A nanobody against a Treponema DUF4406 protein

The surface in question, on a DUF4406 domain-containing protein from a Treponema species, is a patchwork of loops, helices and strands bearing aromatic, aliphatic and charged side chains. All the structures and binding effects described here were computed, and none was measured.

Target sequence: MKARVLYLSGAITNNPNYKIDFAVAYKKLTVAGYKVISPLDICDDGWDWNKCMRHCIEVLVTKCDAVAIIQSWYVSFGSELEMHIAEKLGMPVKTVEDWIEDWIKEGKENG

Starting nanobody: QVQLQESGGGLVQAGGSLRLSCAASGTTISILAMGWYRQAPGKEREFVATITIYGRIFYADSVKGRFTISRDNAKNTVYLQMNSLKPEDTAVYYCAVQLNDPTGELYWGQGTQVTVSS

Structure prediction before any mutation:
Amino acid sequence: MKARVLYLSGAITNNPNYKIDFAVAYKKLTVAGYKVISPLDICDDGWDWNKCMRHCIEVLVTKCDAVAIIQSWYVSFGSELEMHIAEKLGMPVKTVEDWIEDWIKEGKENG
Amino acid sequence: QVQLQESGGGLVQAGGSLRLSCAASGTTISILAMGWYRQAPGKEREFVATITIYGRIFYADSVKGRFTISRDNAKNTVYLQMNSLKPEDTAVYYCAVQLNDPTGELYWGQGTQVTVSS
């Protein structure tokens, strides 16, 4: 089974817990066996929103196989854009929990 | 700036239905998300449902299968069809709108009362 490279997408603006949310999700997915790219790791501190988003889109469409969503009660402008692009490119878009469930299910079937 | 006009609340018997509407105006920026929150007396405001400009829909677990959210992009209006209403659904329902820009700002309606009698 080939490990997928998952782009981690979730709310940062207006989410005071975003660092924890991304860290927890990153850990859950990597423990399950996925490779994960997080936007928190790929933008420089001095970049404005537009520059970071352009870079994240480049990484999403060139380096990732799919998107893992951190579920929240509010909508993230950046996350909605990432999900929309991924869907139009035919990339799977599922929650962190769904990806973990799929990993467990695949392990049972193969194991 | 963004003006929200809510309608459709009222008193209904348990098992009944209501349809809420919220029309947004006063913006040249498209609306990324439109949705509904509710607050019962003595409780914190809770999420009910949202629909994005791309058609992605989210529901709170407590309303799945009973409530249906939709939007009319031409009218900048969001609807909440509430079926199989329960006394537990009694609350003030607030329309919430988020503009399609990076600020993440939410705009709130004044709320409409929904009362479900047993």
């Amino acid at each position: 089974m080939k490990a997928r490279v998952l782009y981690l997408s979730g709310a940062i603006t207006n989410n005071p817990n975003y660092k924890i949310d991304f860290a927890v999700a990153y850990k859950k997915l990597t423990v399950a066996g996925y490779k994960v790219i997080s936007p928190l790791d790929i933008c420089d501190d001095g970049w404005d929103w537009n520059k970071c988003m352009r870079h994240c889109i480049e990484v999403l469409v060139t380096k990732c196989d799919a998107v893992a969503i951190i579920q929240s009660w509010y909508v993230s402008f950046g996350s909605e854009l990432e999900m929309h692009i991924a869907e139009k490119l035919g990339m799977p878009v599922k929650t962190v929990e769904d990806w973990i469930e799929d990993w467990i299910k695949e392990g049972k079937e193969n194991g | 700036q963004v003006q929200l006009q809510e309608s459709g609340g009222g008193l209904v018997q348990a098992g009944g239905s209501l349809r809420l509407s919220c029309a947004a105006s006063g913006t040249t920026i498209s609306i990324l998300a439109m949705g509904w929150y509710r607050q019962a007396p003595g409780k914190e405001r809770e999420f009910v449902a949202t629909i994005t400009i791309y058609g992605r829909i989210f529901y709170a677990d407590s309303v799945k299968g009973r409530f249906t959210i939709s939007r009319d992009n031409a009218k900048n209006t969001v609807y909440l069809q509430m079926n199989s209403l329960k006394p537990e659904d009694t609350a003030v329902y607030y329309c919430a709108v988020q503009l399609n820009d990076p600020t993440g700002e939410l705009y709130w309606g004044q709320g409409t009362q929904v009362t479900v009698s047993s």

Residues are numbered sequentially along each chain, without an antibody numbering scheme. Every substitution was in the binder and was made on the reference, meaning the best design up to that point. The first reference was the starting nanobody, which could not be placed reliably on the target.

Given Thr52→Ala/Tyr54→Arg/Gln98→Arg, the first variant was expected to fall short of the reference in binding. These changes added positive charge to CDR2 and CDR3, but neither design had a dependable pose from which to read a cause.

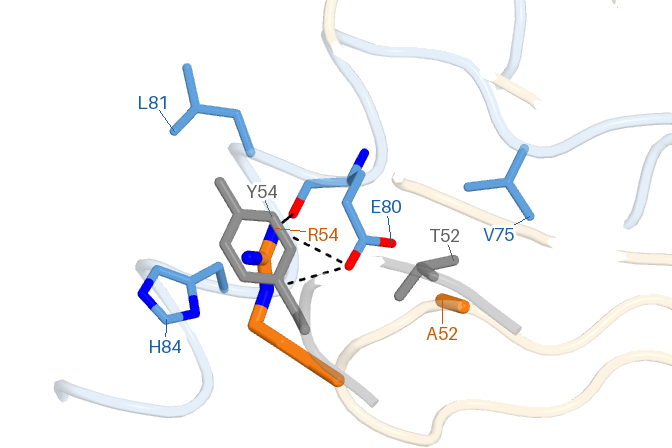
Tyr54→Arg and Thr52→Ala near the target's Val75, Glu80 and His84, with old side chains gray, new ones orange and target residues blue. In every panel, a dashed line is a polar contact in that particular model; some don't hold up in repeat predictions, and the text doesn't count them.

Following Tyr54→Lys/Phe58→Trp, the modelled complex showed impaired binding. A flexible amine and a larger ring in CDR2 left the placement just as uncertain.

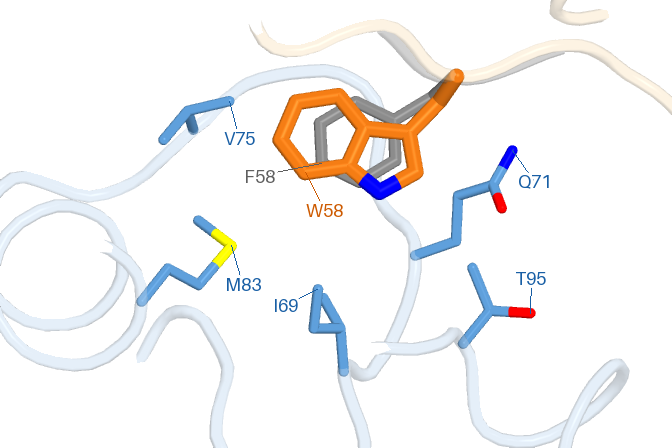
Phe58→Trp near the target's Ile69, Gln71 and Val75, with the old binder laid onto the new pose.

Under Thr52→Asn/Tyr54→Asn/Gln98→Pro/Asn100→Asp, predicted binding was worse. Short polar side chains and a stiffening proline produced no interpretable interface, and the starting design remained the reference.

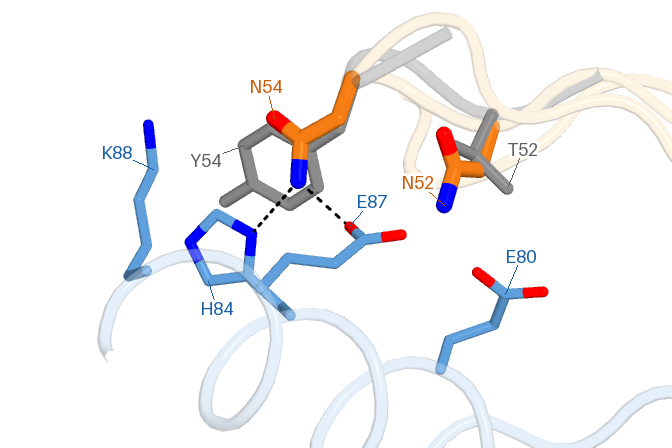
Tyr54→Asn and Thr52→Asn near the target's Glu80, His84 and Glu87, with the old binder laid onto the new pose.

Leu32→Asn/Tyr54→Arg/Gly104→Asp was predicted to enhance affinity, and became the reference. A defined interface now appeared. In CDR2, Arg54 formed a salt bridge with the target's Glu80 and hydrogen-bonded to its His84. In CDR3, Asp104 lay against the target's Tyr74 and Ser76, hydrogen-bonding to Tyr74 and the Phe77 backbone, while its own backbone bonded to the target's Asn14. Asn32 in CDR1 made no consistent contact. Arginine suits an acidic helix and aspartate readily accepts backbone hydrogen bonds, so the pair plausibly anchored both loops, although Arg54 had not sufficed in the first round.

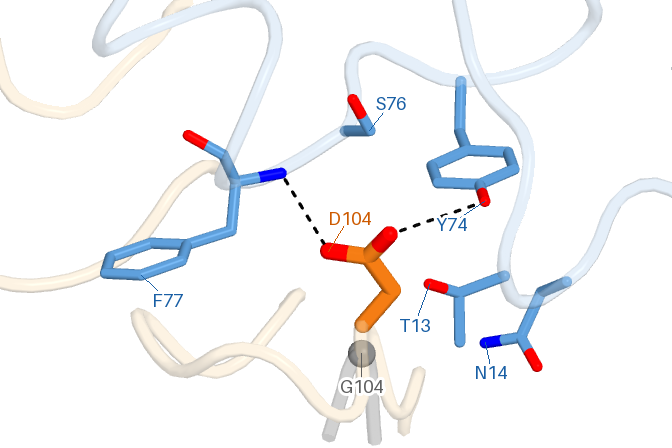
Gly104→Asp beside the target's Asn14, Tyr74, Ser76 and Phe77.

Grafting Arg56→Lys/Tyr59→Thr/Gln98→Thr/Asp101→Ile onto the new reference greatly loosened its predicted grip, and the pose became uncertain. Arg56 had formed salt bridges with the target's Glu80 and Glu87 and engaged Met83, while Gln98 had bonded to the target's Val75 backbone. Lysine may not reproduce the broad reach of a guanidinium group, but the other changes could also have contributed.

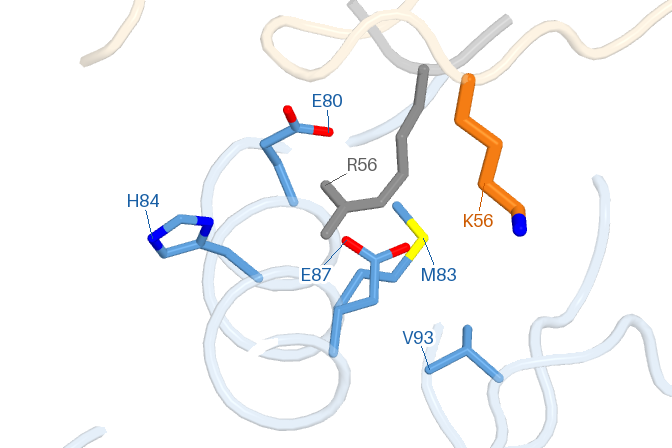
Arg56→Lys near the target's Glu80, Met83 and Glu87.

Thr52→Asn/Arg54→Thr/Asp101→Leu was expected to lower affinity sharply, and no trustworthy pose survived. Threonine could not replace Arg54's salt bridge to the target's Glu80, and asparagine put a polar amide where Thr52 had rested on the target's Val75. Either seemed a likelier cause than losing Asp101, which had only grazed the target's Phe77.

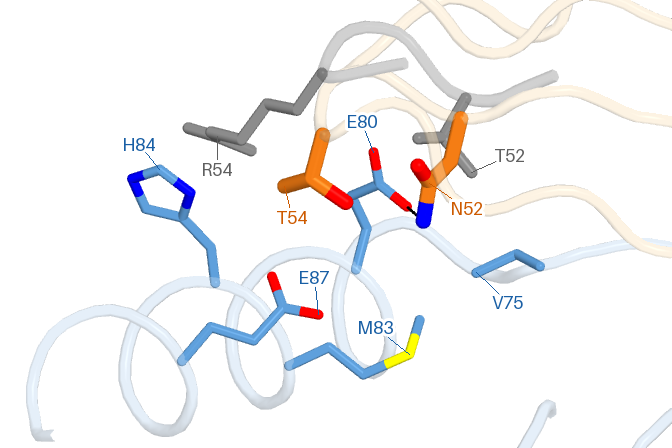
Arg54→Thr and Thr52→Asn near the target's Val75, Glu80 and His84.

Given Ala33→Ser/Thr52→Ala/Gln98→Val/Leu106→Val, the variant was expected to surpass the reference in binding, and replaced it. Ser33 and the Ile53 backbone gained hydrogen bonds to the target's Glu80, and Ala52 still sat on its Val75. Val98 gave up glutamine's hydrogen bond but stayed against the target's Tyr74. Val106 only brushed the target's Trp73, which the binder's Trp108 now met, while Arg56 lost its packing against the target's Met83. Trimming side chains perhaps let the loops settle better.

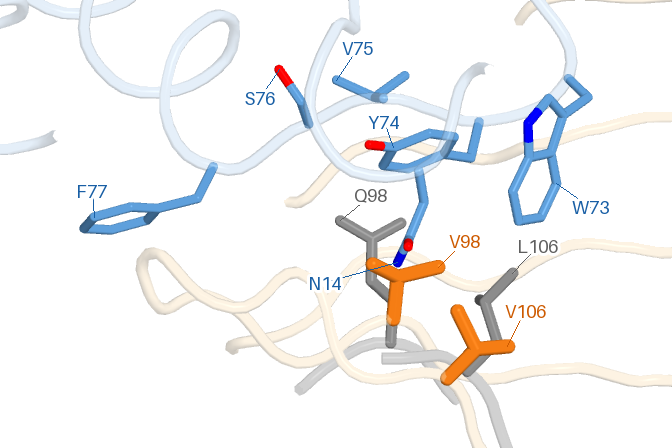
Gln98→Val and Leu106→Val near the target's Trp73, Tyr74 and Val75.

Following Ser33→Gly/Phe58→Leu/Asn100→Asp/Asp101→Ser, the complex showed severely impaired binding in the prediction, with no clear placement. Glycine removed the hydroxyl bonded to the target's Glu80, leucine replaced a ring spanning its Ile69, Gln71 and Val75, and Asp100 brought charge to a position that had lain against its Phe77. Any of these could have mattered.

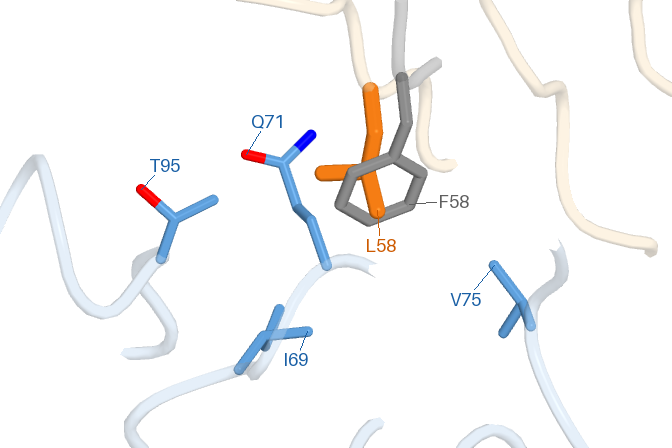
Phe58→Leu near the target's Ile69, Gln71 and Val75.

Under Ile53→His/Asn100→Phe/Asp101→Phe/Pro102→Tyr, computed binding was far worse and the pose was lost. Ile53 had rested on the target's Glu80, and Pro102 on its Trp49 and Phe77. Aromatic partners might seem to invite more rings, but a run of them probably crowded or reshaped CDR3.

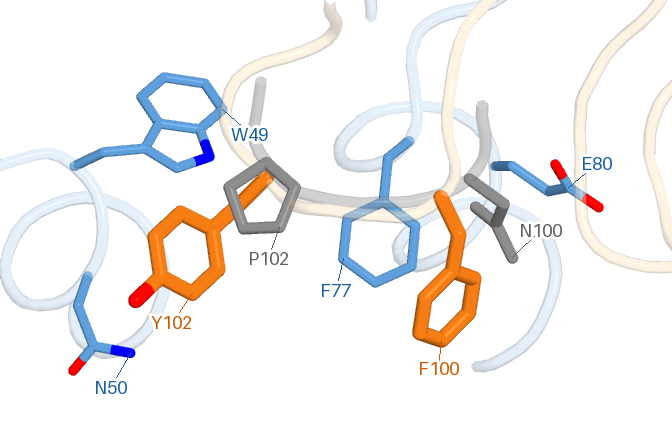
Pro102→Tyr and Asn100→Phe near the target's Trp49 and Phe77.

Phe58→Ser/Tyr59→Ile was predicted to reduce affinity, although the binder stayed docked. Ser58 traded the ring's broad packing for a hydrogen bond to the target's Gln71, and Ile59 lost the backbone bond to that residue. The bonds from Ser33 and Ile53 to the target's Glu80 also disappeared. A polar contact apparently made poor compensation for buried nonpolar surface.

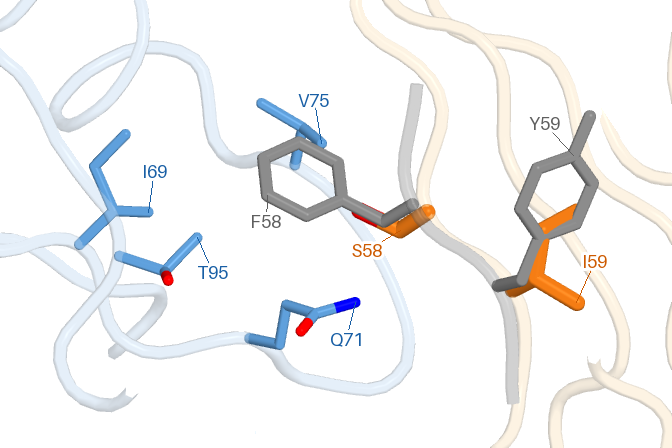
Phe58→Ser and Tyr59→Ile near the target's Ile69, Gln71 and Val75.

Grafting Arg54→Glu/Phe58→Leu/Asp104→Tyr onto the reference badly weakened its modelled grip and left its position unresolved. Glu54 would face like charge at the target's Glu80, Leu58 again removed the ring, and tyrosine was probably too bulky for the niche Asp104 had filled among the target's Thr13, Tyr74, Ser76 and Phe77.

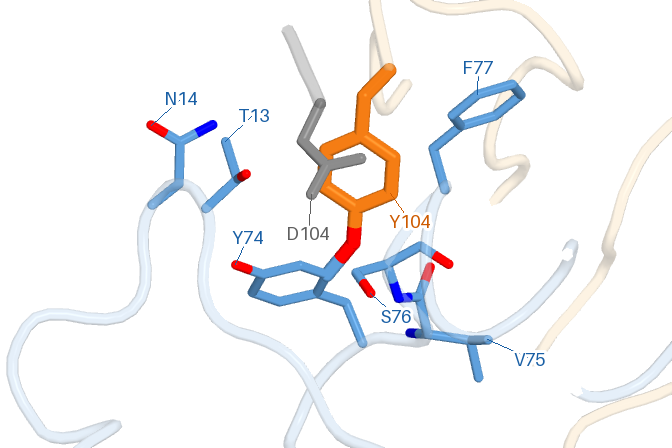
Asp104→Tyr near the target's Thr13, Tyr74, Ser76 and Phe77.

Phe58→Asp/Tyr59→Leu was expected to lower affinity steeply, again without a credible pose. Tyr59 had bonded to the target's Gln71 through its backbone, which leucine could in principle also do. The likelier problem was a carboxylate replacing Phe58 against the target's greasy Ile69 and Val75.

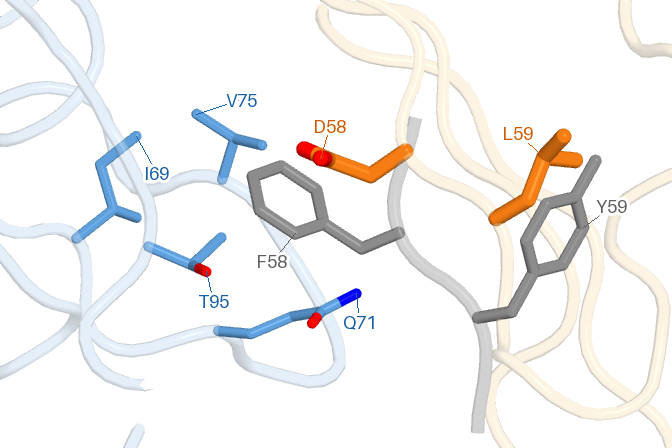
Phe58→Asp and Tyr59→Leu near the target's Ile69, Gln71 and Val75.

Given Thr28→Ile/Tyr59→Ala, the variant was expected to surpass the reference in binding by a wide margin, and was carried forward. Position 28 made no lasting contact before or after, and Ala59 merely skimmed the target's Gln71, so local contacts did not explain the gain. Elsewhere, Asn32 now hydrogen-bonded to the backbone of the target's Val75 and Ser76 and lay against Glu80. Ser33 switched to that same Val75 backbone, and both it and Ile53 gave up their bonds to the target's Glu80. An indirect reseating of CDR1 may have been responsible.

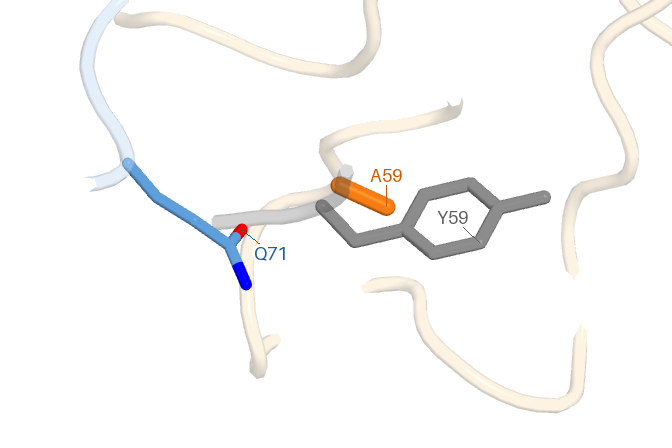
Tyr59→Ala beside the target's Gln71.

Following Ser33→Tyr/Ala52→Asn, predicted binding was heavily impaired. Tyr33 kept the bond to the target's Val75 backbone and added contacts with Tyr74 and Glu80, while Thr50 and Ala96 reached the target's Trp73. However, Asn52 no longer rested on the target's Val75, and Asn32 exchanged its bonds to the target backbone for one to Glu80. The larger side chains seemed to have displaced a close fit that the new contacts could not make up for.

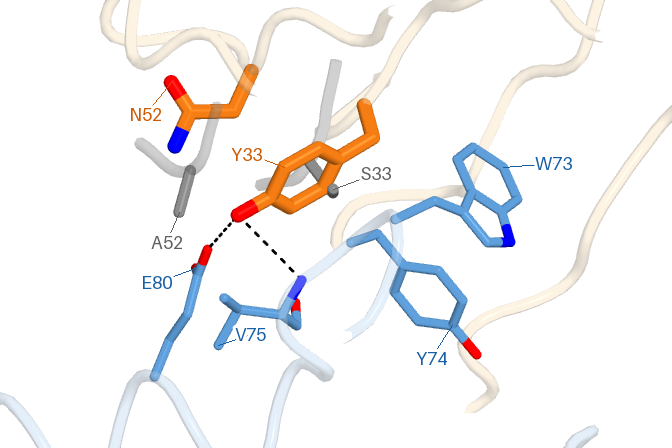
Ser33→Tyr and Ala52→Asn near the target's Tyr74, Val75 and Glu80.

Under Phe58→Met/Pro102→Trp, modelled binding was worse. Met58 kept the target's Gln71 and Val75 but lost Ile69 and Tyr74, and Trp102 met the same target rings as proline had, Trp49 and Phe77. The flexible methionine probably covered its patch less well, while the added bulk found no new partner.

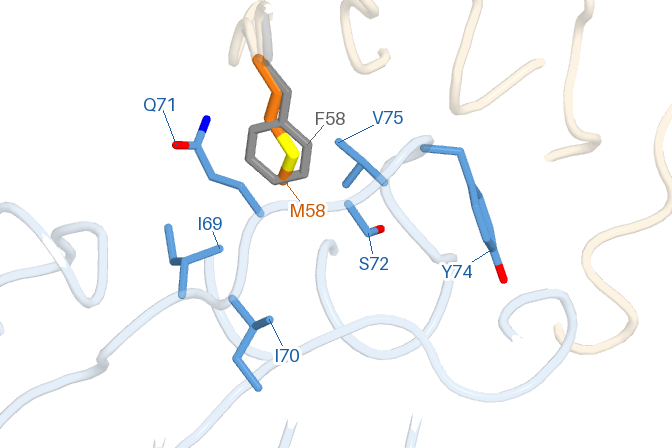
Phe58→Met near the target's Ile69, Gln71, Tyr74 and Val75.

Asn32→Tyr/Arg54→Lys/Asp101→Glu/Thr103→Ser was predicted to reduce affinity drastically, leaving the docking in doubt. Positions 101 and 103 had been peripheral. Suspicion therefore fell on losing Asn32's bonds to the target backbone and Arg54's bridging of the target's Glu80 and Glu87, where keeping a positive charge did not rescue this variant.

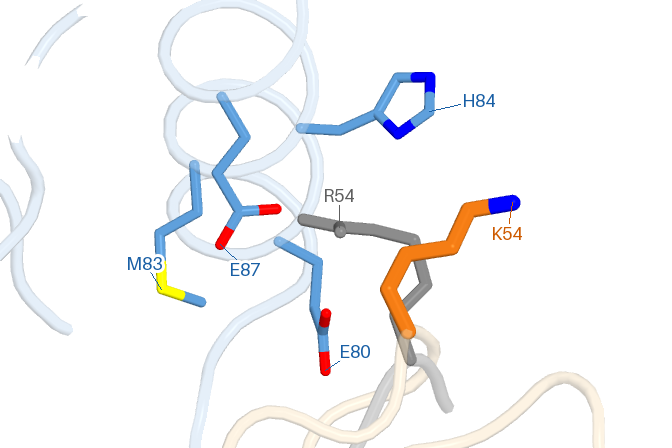
Arg54→Lys near the target's Glu80, His84 and Glu87.

Grafting Thr50→Leu/Ala52→Arg/Asp101→Ile onto the reference greatly loosened its computed grip, and no firm pose emerged. Thr50 and Ala52 had fitted against the target's Tyr74 and Val75 respectively, where longer side chains probably lacked room.

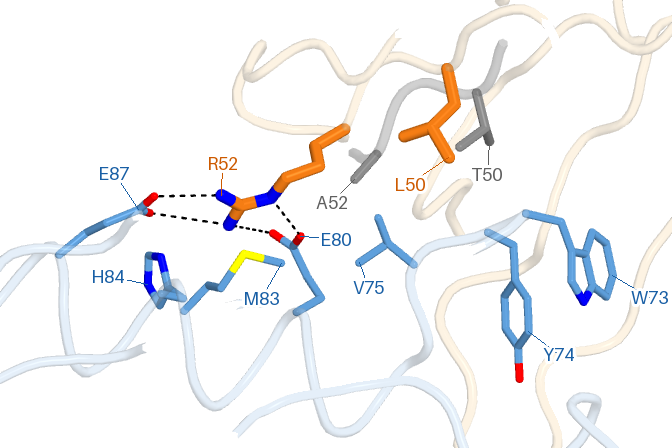
Ala52→Arg and Thr50→Leu near the target's Tyr74, Val75 and Glu80.

Asn32→Asp/Ser33→Val/Ile53→Met/Phe58→Arg was expected to lower affinity severely, and the binder could no longer be placed. Asp32 lacked the amide donor and brought negative charge beside the target's Glu80, Val33 lacked the hydroxyl, and Met53 altered another Glu80 contact. Arg58 put a charge on the largely nonpolar patch that phenylalanine had covered.

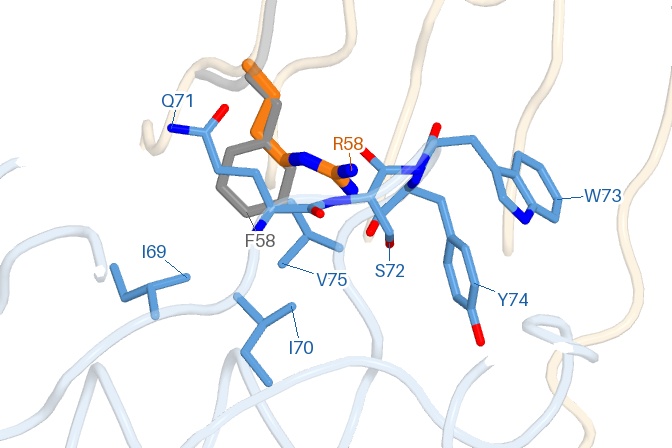
Phe58→Arg near the target's Ile69, Gln71, Tyr74 and Val75, with the variant laid onto the earlier design's pose.

The best design overall was thus the one from the Thr28→Ile/Tyr59→Ala round, which also carried Asn32, Ser33, Ala52, Arg54, Val98, Asp104 and Val106. It had a confidently modelled interface and far better predicted binding than the start.

Final sequence: QVQLQESGGGLVQAGGSLRLSCAASGTIISINSMGWYRQAPGKEREFVATIAIRGRIFAADSVKGRFTISRDNAKNTVYLQMNSLKPEDTAVYYCAVVLNDPTDEVYWGQGTQVTVSS

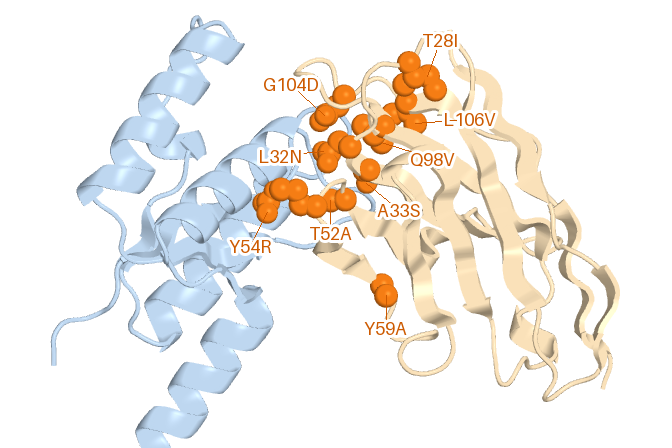
The whole final complex, with the target pale blue, the binder pale orange and side chains that differ from the start as orange spheres.

No substitution was tested alone, so the preferences remain inferences. The predictions favored a binder wrapped around the target's Trp73–Phe77 stretch. Asn32 and Ser33 supplied small polar groups for its backbone, and Asp104 a compact hydrogen-bond acceptor near the target's Tyr74 and Phe77. Thr50, Ala52 and Val98 fitted closely against the target's Tyr74 and Val75, Phe58 spread a flat ring from there to Ile69, and framework Tyr37 and Phe47 joined Val106 on the target's Trp73. Arg54 and Arg56 complemented the acidic helix bearing the target's Glu80 and Glu87, while Pro102 sufficed against its Trp49 and Phe77. The predictions argued against bulk at binder positions 32, 33, 52 and 104, acidic residues facing that helix, and giving up either arginine or the ring at position 58.